# A nanobody on a Rieske protein: reading the interface residue by residue

The starting design was a nanobody of 114 residues, modelled against a Rieske (2Fe-2S) protein from the Terrabacteria group. The target sequence may be one domain of a longer protein. Rieske proteins carry an iron-sulfur cluster held by two cysteines and two histidines.

Target, the Rieske protein: MAEFITVAATSDVEEGAAKAFEVKGAEVAVARSGSALYAFSDICTHRHCNLSMGGEIDGTTIRCECHGSMFSMETGEVIEGPATEAIKTYGVREQDGQIQVEA

Starting nanobody: QVQLVESGGGLVQAGGSLRLSCAASGSLDGVNKQGWYRQAPGKQRELVAAILLEGYRAYADSVKGRFTLSRDNAKNTVYLQMNSLKPEDTAVYYCNVVGDQRYWGQGTQVTVSS

The nanobody sat on the target with both its framework and its three binding loops. On the framework side, Arg45 and Leu47 paired backbone to backbone with target residues Glu22 and Ala20, while Glu46 formed a salt bridge with target Lys19. In CDR1, Lys33 reached target Glu27, His48 and Asn50. In CDR2, Leu52 touched target Cys49, Glu54 paired with target Arg47, and Tyr56 lay over target Glu65 and Cys66. In CDR3, Arg102 formed a salt bridge with target Glu27.

Every structure here, and every verdict on binding, was computed; nothing was measured at the bench. Each design below was compared with the reference, meaning the best design up to that point.

## The CDR2 tyrosine over Glu65

The first design changed tyrosine 56 to serine, in CDR2. Predicted affinity for the target: worsened. In the reference, Tyr56 hydrogen-bonded to target Glu65 and laid its ring against Glu65 and Cys66. Ser56 could not be placed with confidence, so its own contacts cannot be read. Serine is probably too small to replace the surface that the aromatic ring covered. The starting design remained the reference.

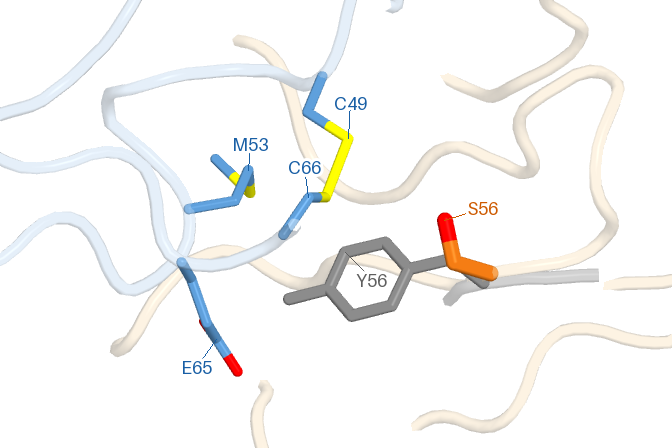
Tyrosine 56 to serine, with the old side chain in gray, the new one in orange and target residues Cys49, Met53, Glu65 and Cys66 in blue. Each close-up shows one of several predicted models, with close polar atoms joined by dashes; the text goes by what most predictions agree on, which may be fewer bonds.

## CDR1 against the Arg47 to Asn50 loop

The next design made two neighboring changes in CDR1, asparagine 32 to aspartate and lysine 33 to asparagine. With both in place, the binder was predicted to bind the target better. Asn32 had made only slight contact with target His48; Asp32 hydrogen-bonded to His48 and also lay against Arg47. Lys33 had held a salt bridge with target Glu27 and hydrogen bonds to the His48 backbone and to Asn50. Asn33 gave up the salt bridge but kept both hydrogen bonds. Elsewhere, Val98 gained contact with target Ile43, while Glu54 lost its salt bridge with Arg47. Asparagine may suit position 33 because it keeps the polar bonds without needing lysine's charge, but the two changes came together and neither can be credited alone. Both were carried forward into a new reference.

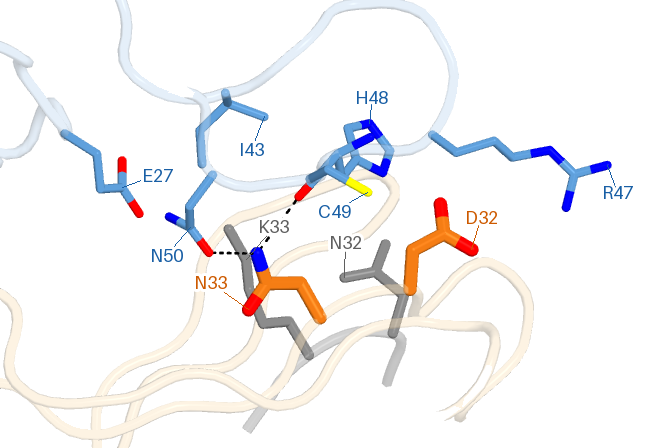
Asparagine 32 to aspartate and lysine 33 to asparagine, near target residues Glu27, Ile43, Arg47, His48, Cys49 and Asn50.

## CDR2 at Met53 and CDR3 at Glu27

Two CDR2 changes followed, glutamate 54 to glycine and alanine 58 to glutamate. When they were introduced into the reference, predicted binding declined sharply. Glu54 had hydrogen-bonded to target His67, and Gly54, with no side chain, kept no steady contact. Glu58 still touched target Met53, as Ala58 had. The whole binder shifted in the model, however, and Asp32 and Asn33 lost their hydrogen bonds at His48. A bulky, charged side chain beside the nonpolar Met53 may have contributed, though the pair leaves the blame shared. The reference was unchanged.

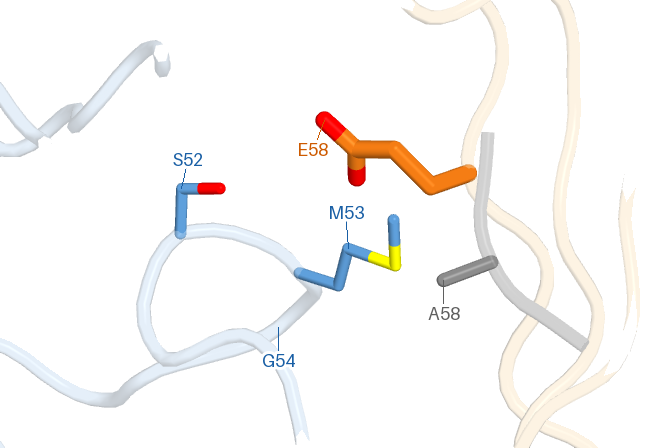
Alanine 58 to glutamate, near target residues Ser52, Met53 and Gly54.

Another design combined tyrosine 59 to isoleucine, at the end of CDR2, with asparagine 96 to histidine, at the start of CDR3. Binding-wise, this variant was predicted to be impaired. Position 59 made only slight contact with target Met53 before and after. His96 did gain a hydrogen bond and closer contact with target Glu27, where Asn96 had made little. Against that, Val98 lost its contact with target Ile43, and Arg102 no longer lay against Glu27. The local gain may simply have been outweighed by losses nearby. Neither change was kept.

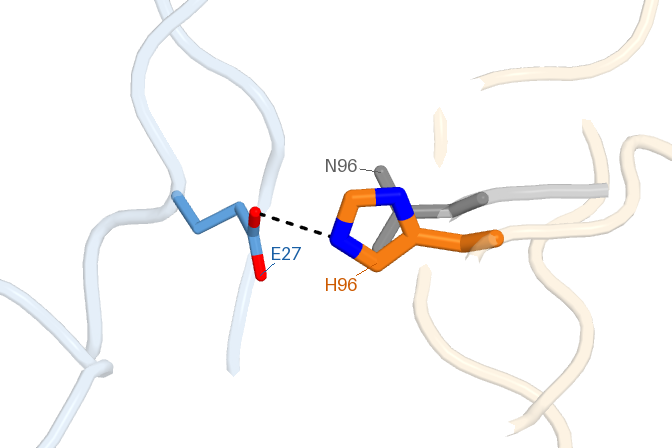
Asparagine 96 to histidine, near target residue Glu27.

## Positions 33 and 52, facing His48 to Asn50

Asparagine 33 was then changed on its own, to serine. As a variant of the reference, this was predicted to be a much weaker binder of the target. Asn33 had hydrogen-bonded to the backbone of target His48 and to target Asn50. The serine had no dependable modelled position, so neither bond could be counted on. Serine is polar but shorter, and it may not reach both partners. Asn33 stayed.

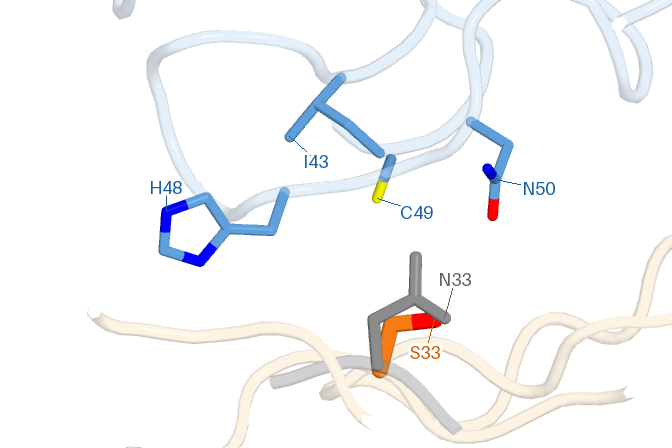
Asparagine 33 to serine, laid onto the earlier design's pose, near target residues Ile43, His48, Cys49 and Asn50.

In CDR2, leucine 52 was changed to phenylalanine. Predicted affinity for the target: greatly worsened. Leu52 had rested against target Cys49. The model gave no trustworthy placement for Phe52, so there are no new contacts to compare. The larger, rigid ring is probably a poor fit where leucine sat. Leu52 was retained.

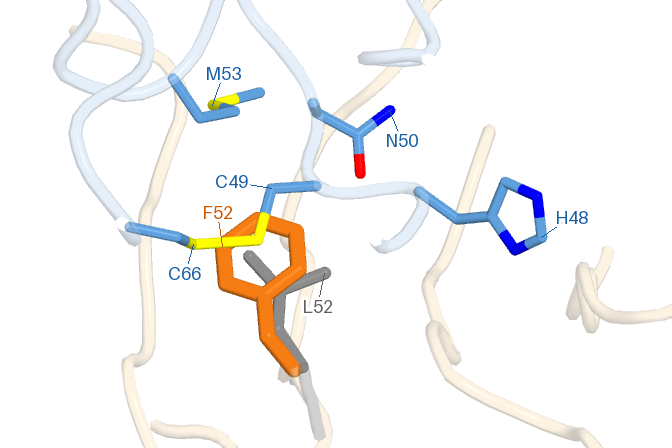
Leucine 52 to phenylalanine, near target residues His48, Cys49, Asn50, Met53 and Cys66.

Position 33 came up again, with asparagine changed to histidine. Given this change, the binder was predicted to bind the target worse. His33 kept the hydrogen bond to the backbone of target His48 but lost the one to target Asn50. Around it, Tyr56 lost its hydrogen bond to target Glu65 and Val98 its contact with Ile43, while Tyr37 gained a hydrogen bond to Glu27. Histidine is polar but bulkier than asparagine, which may be why it satisfied only one of the two partners. The reference kept its asparagine.

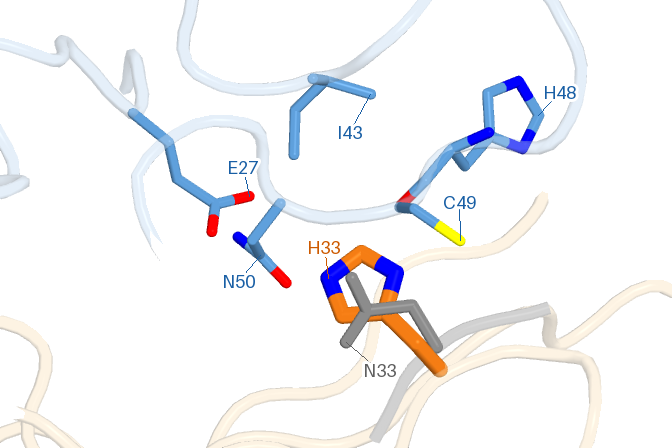
Asparagine 33 to histidine, near target residues Glu27, Ile43, His48, Cys49 and Asn50.

The same asparagine was next changed to leucine. When this was introduced into the reference, predicted binding fell steeply. Both of asparagine's hydrogen bonds, to the His48 backbone and to Asn50, were at stake, and Leu33 had no reliable position in the model. A leucine side chain cannot hydrogen-bond at all, which probably left those polar partners unsatisfied. The change was dropped.

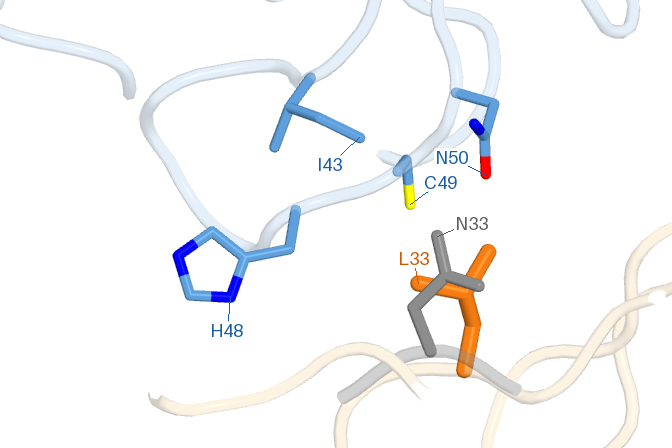
Asparagine 33 to leucine, near target residues Ile43, His48, Cys49 and Asn50.

A further design paired glycine 30 to serine, in CDR1, with alanine 58 to valine, in CDR2. Binding-wise, the double variant was predicted to be badly impaired. Gly30 had only grazed target His48, while Ala58 had rested against Met53. Neither new side chain was placed with confidence, so the contacts do not explain the size of the drop or say which change caused it. Both were set aside.

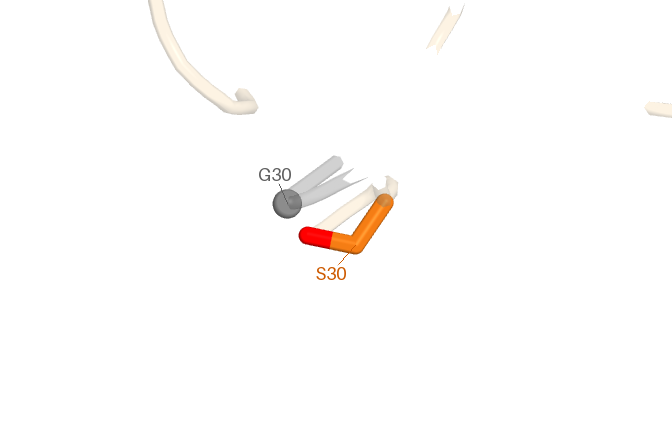
Glycine 30 to serine, laid onto the earlier design's pose, with no target residue close enough to be drawn.

## CDR3 over Ile43, His48 and Glu27

In CDR3, glycine 99 was changed to phenylalanine. As a variant of the reference, this was predicted to be a weaker binder of the target. Gly99 had hydrogen-bonded through its own backbone to target His48; Phe99 held no steady contact. Neighboring Val98 also lost its hold on target Ile43. The likeliest problem is bulk, with a large ring forced in where there had been no side chain. Gly99 stayed.

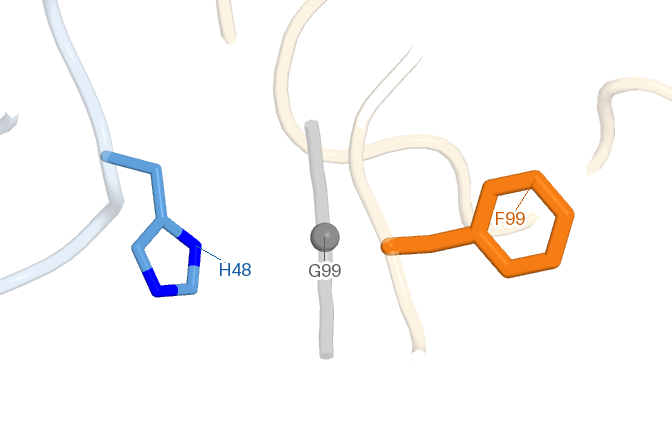
Glycine 99 to phenylalanine, near target residue His48.

Next came tyrosine 56 to phenylalanine together with glycine 99 to asparagine. Predicted affinity for the target: maintained. Phe56 lost the hydrogen bond to target Glu65 but still lay against that residue. Asn99 lost the backbone hydrogen bond to target His48, keeping only slight contact. The aromatic ring at 56 may matter more than its hydroxyl, although a pair can hide effects that cancel. With no gain predicted, the reference stood.

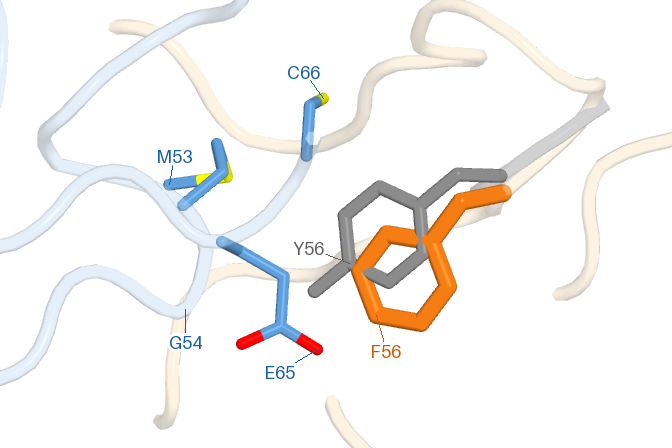
Tyrosine 56 to phenylalanine, near target residues Met53, Gly54, Glu65 and Cys66.

Another pair changed aspartate 32 to isoleucine, in CDR1, and arginine 102 to lysine, in CDR3. With these changes, the binder was predicted to bind the target about as well as before. Ile32 still touched target His48 but lost the hydrogen bond to it and the contact with Arg47. Lys102 reproduced all that Arg102 had done: the salt bridge and close contact with target Glu27, and the hydrogen bond to the backbone of Gly25. Lysine's matching positive charge probably explains that. The reference was left as it was.

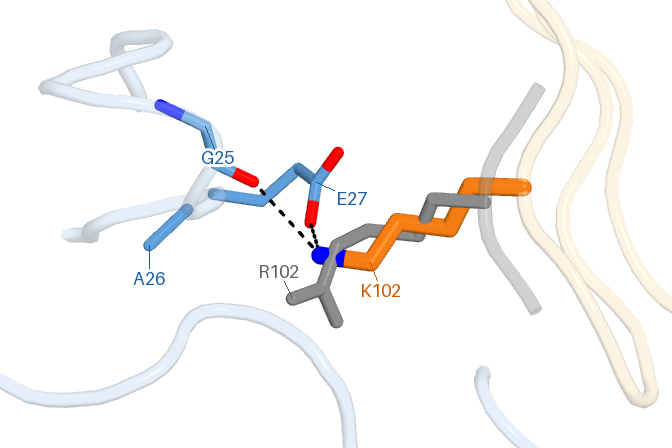
Arginine 102 to lysine, near target residues Gly25, Ala26 and Glu27.

A design then combined leucine 53 to lysine, in CDR2, with valine 98 to serine, in CDR3. When both were introduced into the reference, predicted binding declined. Leu53 had lain against target Arg47; Lys53 made only passing contact with His67. Ser98 kept Val98's contact with target His48 but lost the one with Ile43. The binder also shifted, costing Asp32 and Asn33 their hydrogen bonds at His48. Placing a positive lysine near the positive Arg47 may have been unfavorable, but the shares of the two changes cannot be separated. Neither was kept.

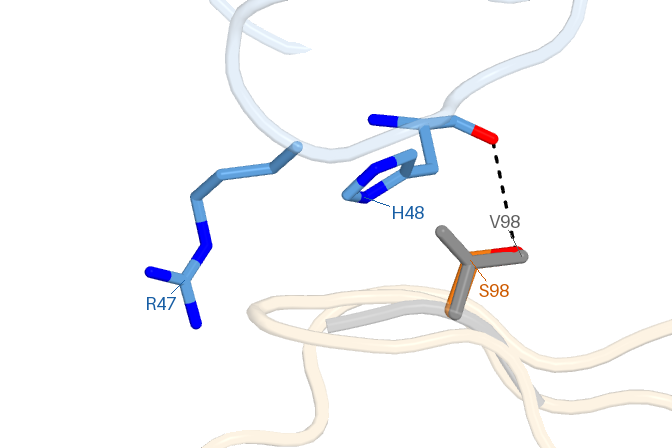
Valine 98 to serine, with the old binder laid onto the new pose, near target residues Arg47 and His48.

Valine 98 was then changed alone, to phenylalanine. Binding-wise, the variant was predicted to be improved. Phe98 kept valine's contacts with target Ile43 and His48 and added one with Glu27, while Tyr37 lost its contact with target Phe21. The larger aromatic side chain probably covers more of the target. As a single change, it can take the credit, and it was carried forward into a new reference.

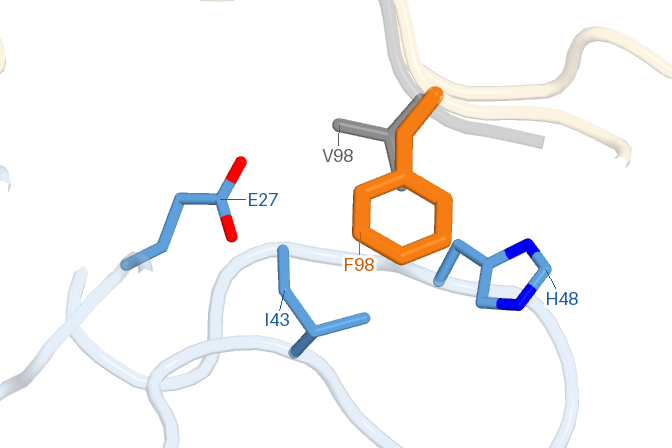
Valine 98 to phenylalanine, near target residues Glu27, Ile43 and His48.

## CDR1 and CDR2 across the Arg47 and His67 loops

With Phe98 in place, aspartate 32 was changed to tyrosine and asparagine 33 to isoleucine. As a variant of the reference, this was predicted to be a weaker binder of the target. Asp32 had by now formed a salt bridge with target Arg47 and a hydrogen bond to His48; Tyr32 merely lay against His48. Ile33 held no steady contact, so the hydrogen bonds to the His48 backbone and Asn50 were gone. Swapping polar groups for a nonpolar one at 33 probably hurt, as leucine's earlier result suggests. The reference kept both residues.

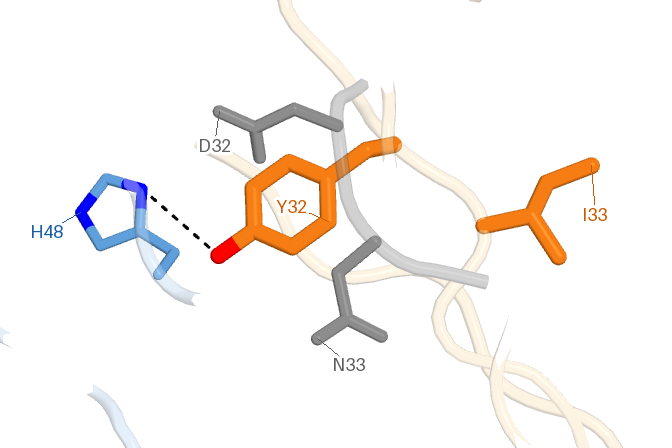
Aspartate 32 to tyrosine and asparagine 33 to isoleucine, with the old binder laid onto the new pose, near target residue His48.

The next design joined alanine 58 to glycine, in CDR2, with glutamine 101 to glutamate, in CDR3. Predicted affinity for the target: improved. Locally there was little to show for it. Gly58 made less contact with target Met53 than Ala58 had, and position 101 held no steady contact in either form. Elsewhere, Arg45 gained a salt bridge with target Glu22 and Glu54 a hydrogen bond to His67, while Asn96 lost its hydrogen bond to Glu27. The contacts do not show which change helped, or how. Both went forward into the new reference.

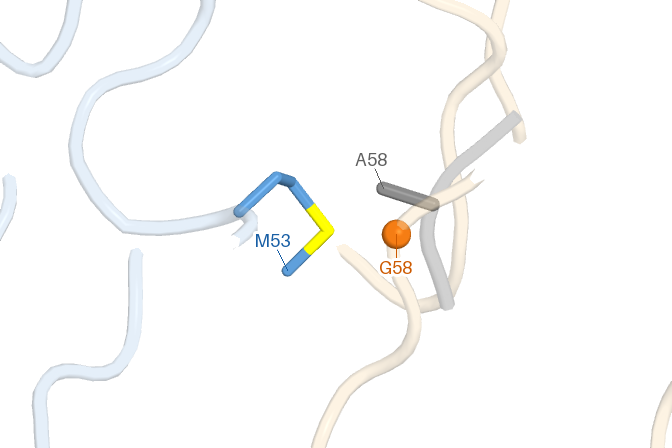
Alanine 58 to glycine, near target residue Met53.

CDR1 was altered once more, with aspartate 32 to tyrosine and asparagine 33 to leucine. Given this pair, the binder was predicted to bind the target worse. Tyr32 kept contact with target His48 but lost aspartate's hydrogen bonds there and its salt bridge with Arg47. Leu33 only brushed His48 and Asn50, where Asn33 had hydrogen-bonded. Glu54 also lost its bond to His67. Loss of polar pairing is the likely cause, with the two changes again inseparable. Neither was adopted.

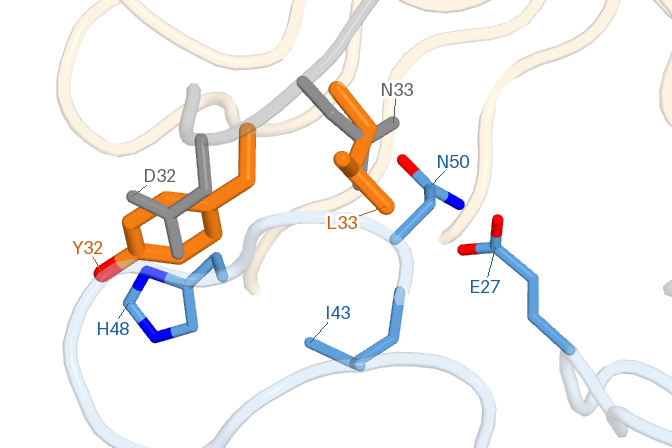
Aspartate 32 to tyrosine and asparagine 33 to leucine, with the old binder laid onto the new pose, near target residues Glu27, Ile43, His48 and Asn50.

Leucine 52 to phenylalanine then returned, this time with arginine 102 to histidine. When the two were introduced into the reference, predicted binding declined. Phe52 kept leucine's contacts with target Cys49, Asn50 and Cys66 and even added Met53. His102 kept only a hydrogen bond to target Glu27, losing the salt bridge and the bond to the Gly25 backbone. Histidine's weaker positive charge may be part of the reason, but phenylalanine 52 had already done poorly alone. The reference was unchanged.

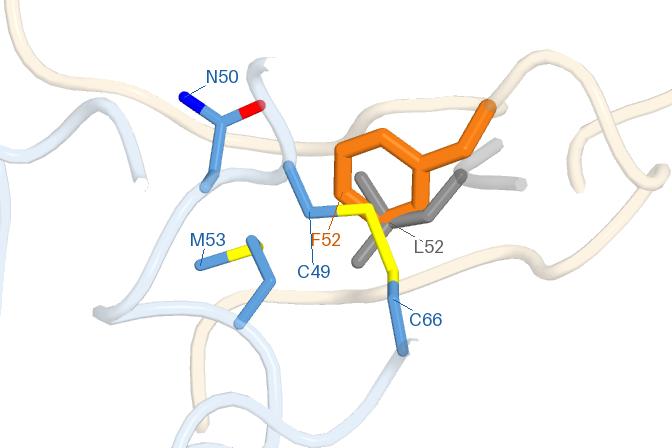
Leucine 52 to phenylalanine, near target residues Cys49, Asn50, Met53 and Cys66.

Finally, leucine 53 was changed to threonine. Binding-wise, the variant was predicted to be essentially unchanged. Leu53 had touched target Arg47, Cys49, Cys66 and His67, and Thr53 held none of them steadily. Those contacts were perhaps worth little to begin with. The reference therefore stood as the best design of all, predicted to bind far more strongly than the starting one. It carried aspartate 32, asparagine 33, phenylalanine 98, glycine 58 and glutamate 101.

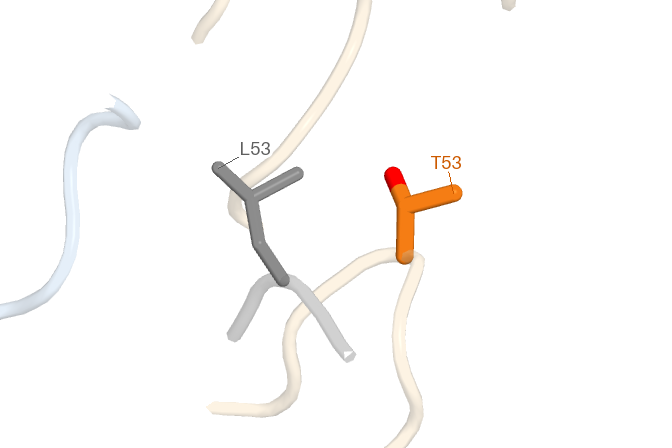
Leucine 53 to threonine, with the old binder laid onto the new pose and no target residue close enough to be drawn.

Final nanobody: QVQLVESGGGLVQAGGSLRLSCAASGSLDGVDNQGWYRQAPGKQRELVAAILLEGYRGYADSVKGRFTLSRDNAKNTVYLQMNSLKPEDTAVYYCNVFGDERYWGQGTQVTVSS

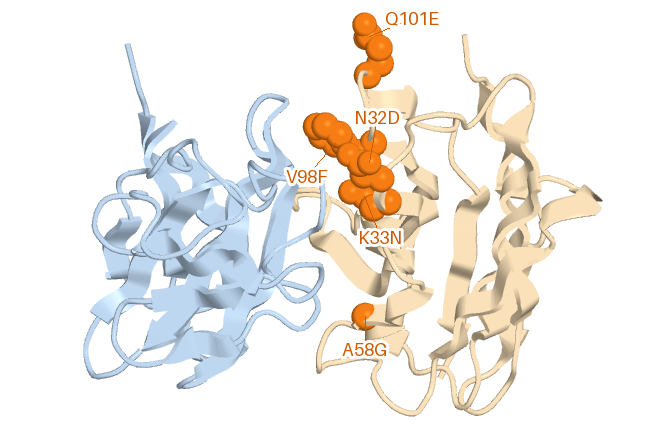
The whole final complex, with the target in pale blue, the binder in pale orange and the side chains that differ from the start as orange spheres.

## What this target wants from a binder

The clearest demand is at position 33, opposite target His48 and Asn50. The predictions favor asparagine there: serine, histidine and leucine each did worse alone, and isoleucine did worse in a pair. Next to it, aspartate 32 makes polar contacts with target Arg47 and His48, but isoleucine was tolerated in a pair, so its worth is less certain.

In CDR3, the predictions favor a large aromatic at 98, over target Ile43, His48 and Glu27. Bulky phenylalanine is best avoided at 99. Position 102 appears to want a full positive charge facing target Glu27, though lysine and histidine were tried there only in pairs.

In CDR2, leucine suits 52 and phenylalanine does not, while 56 seems to need an aromatic ring near target Glu65. Position 53 accepts threonine, but lysine is a risk near Arg47. A small residue looks safest at 58, since glutamate and valine both appeared in much weaker pairs, but glycine's own contribution was never isolated. The framework contacts of Arg45 and Leu47 with the strand at Ala20 and Glu22 run through the final model too; they were never varied, so their importance remains untested.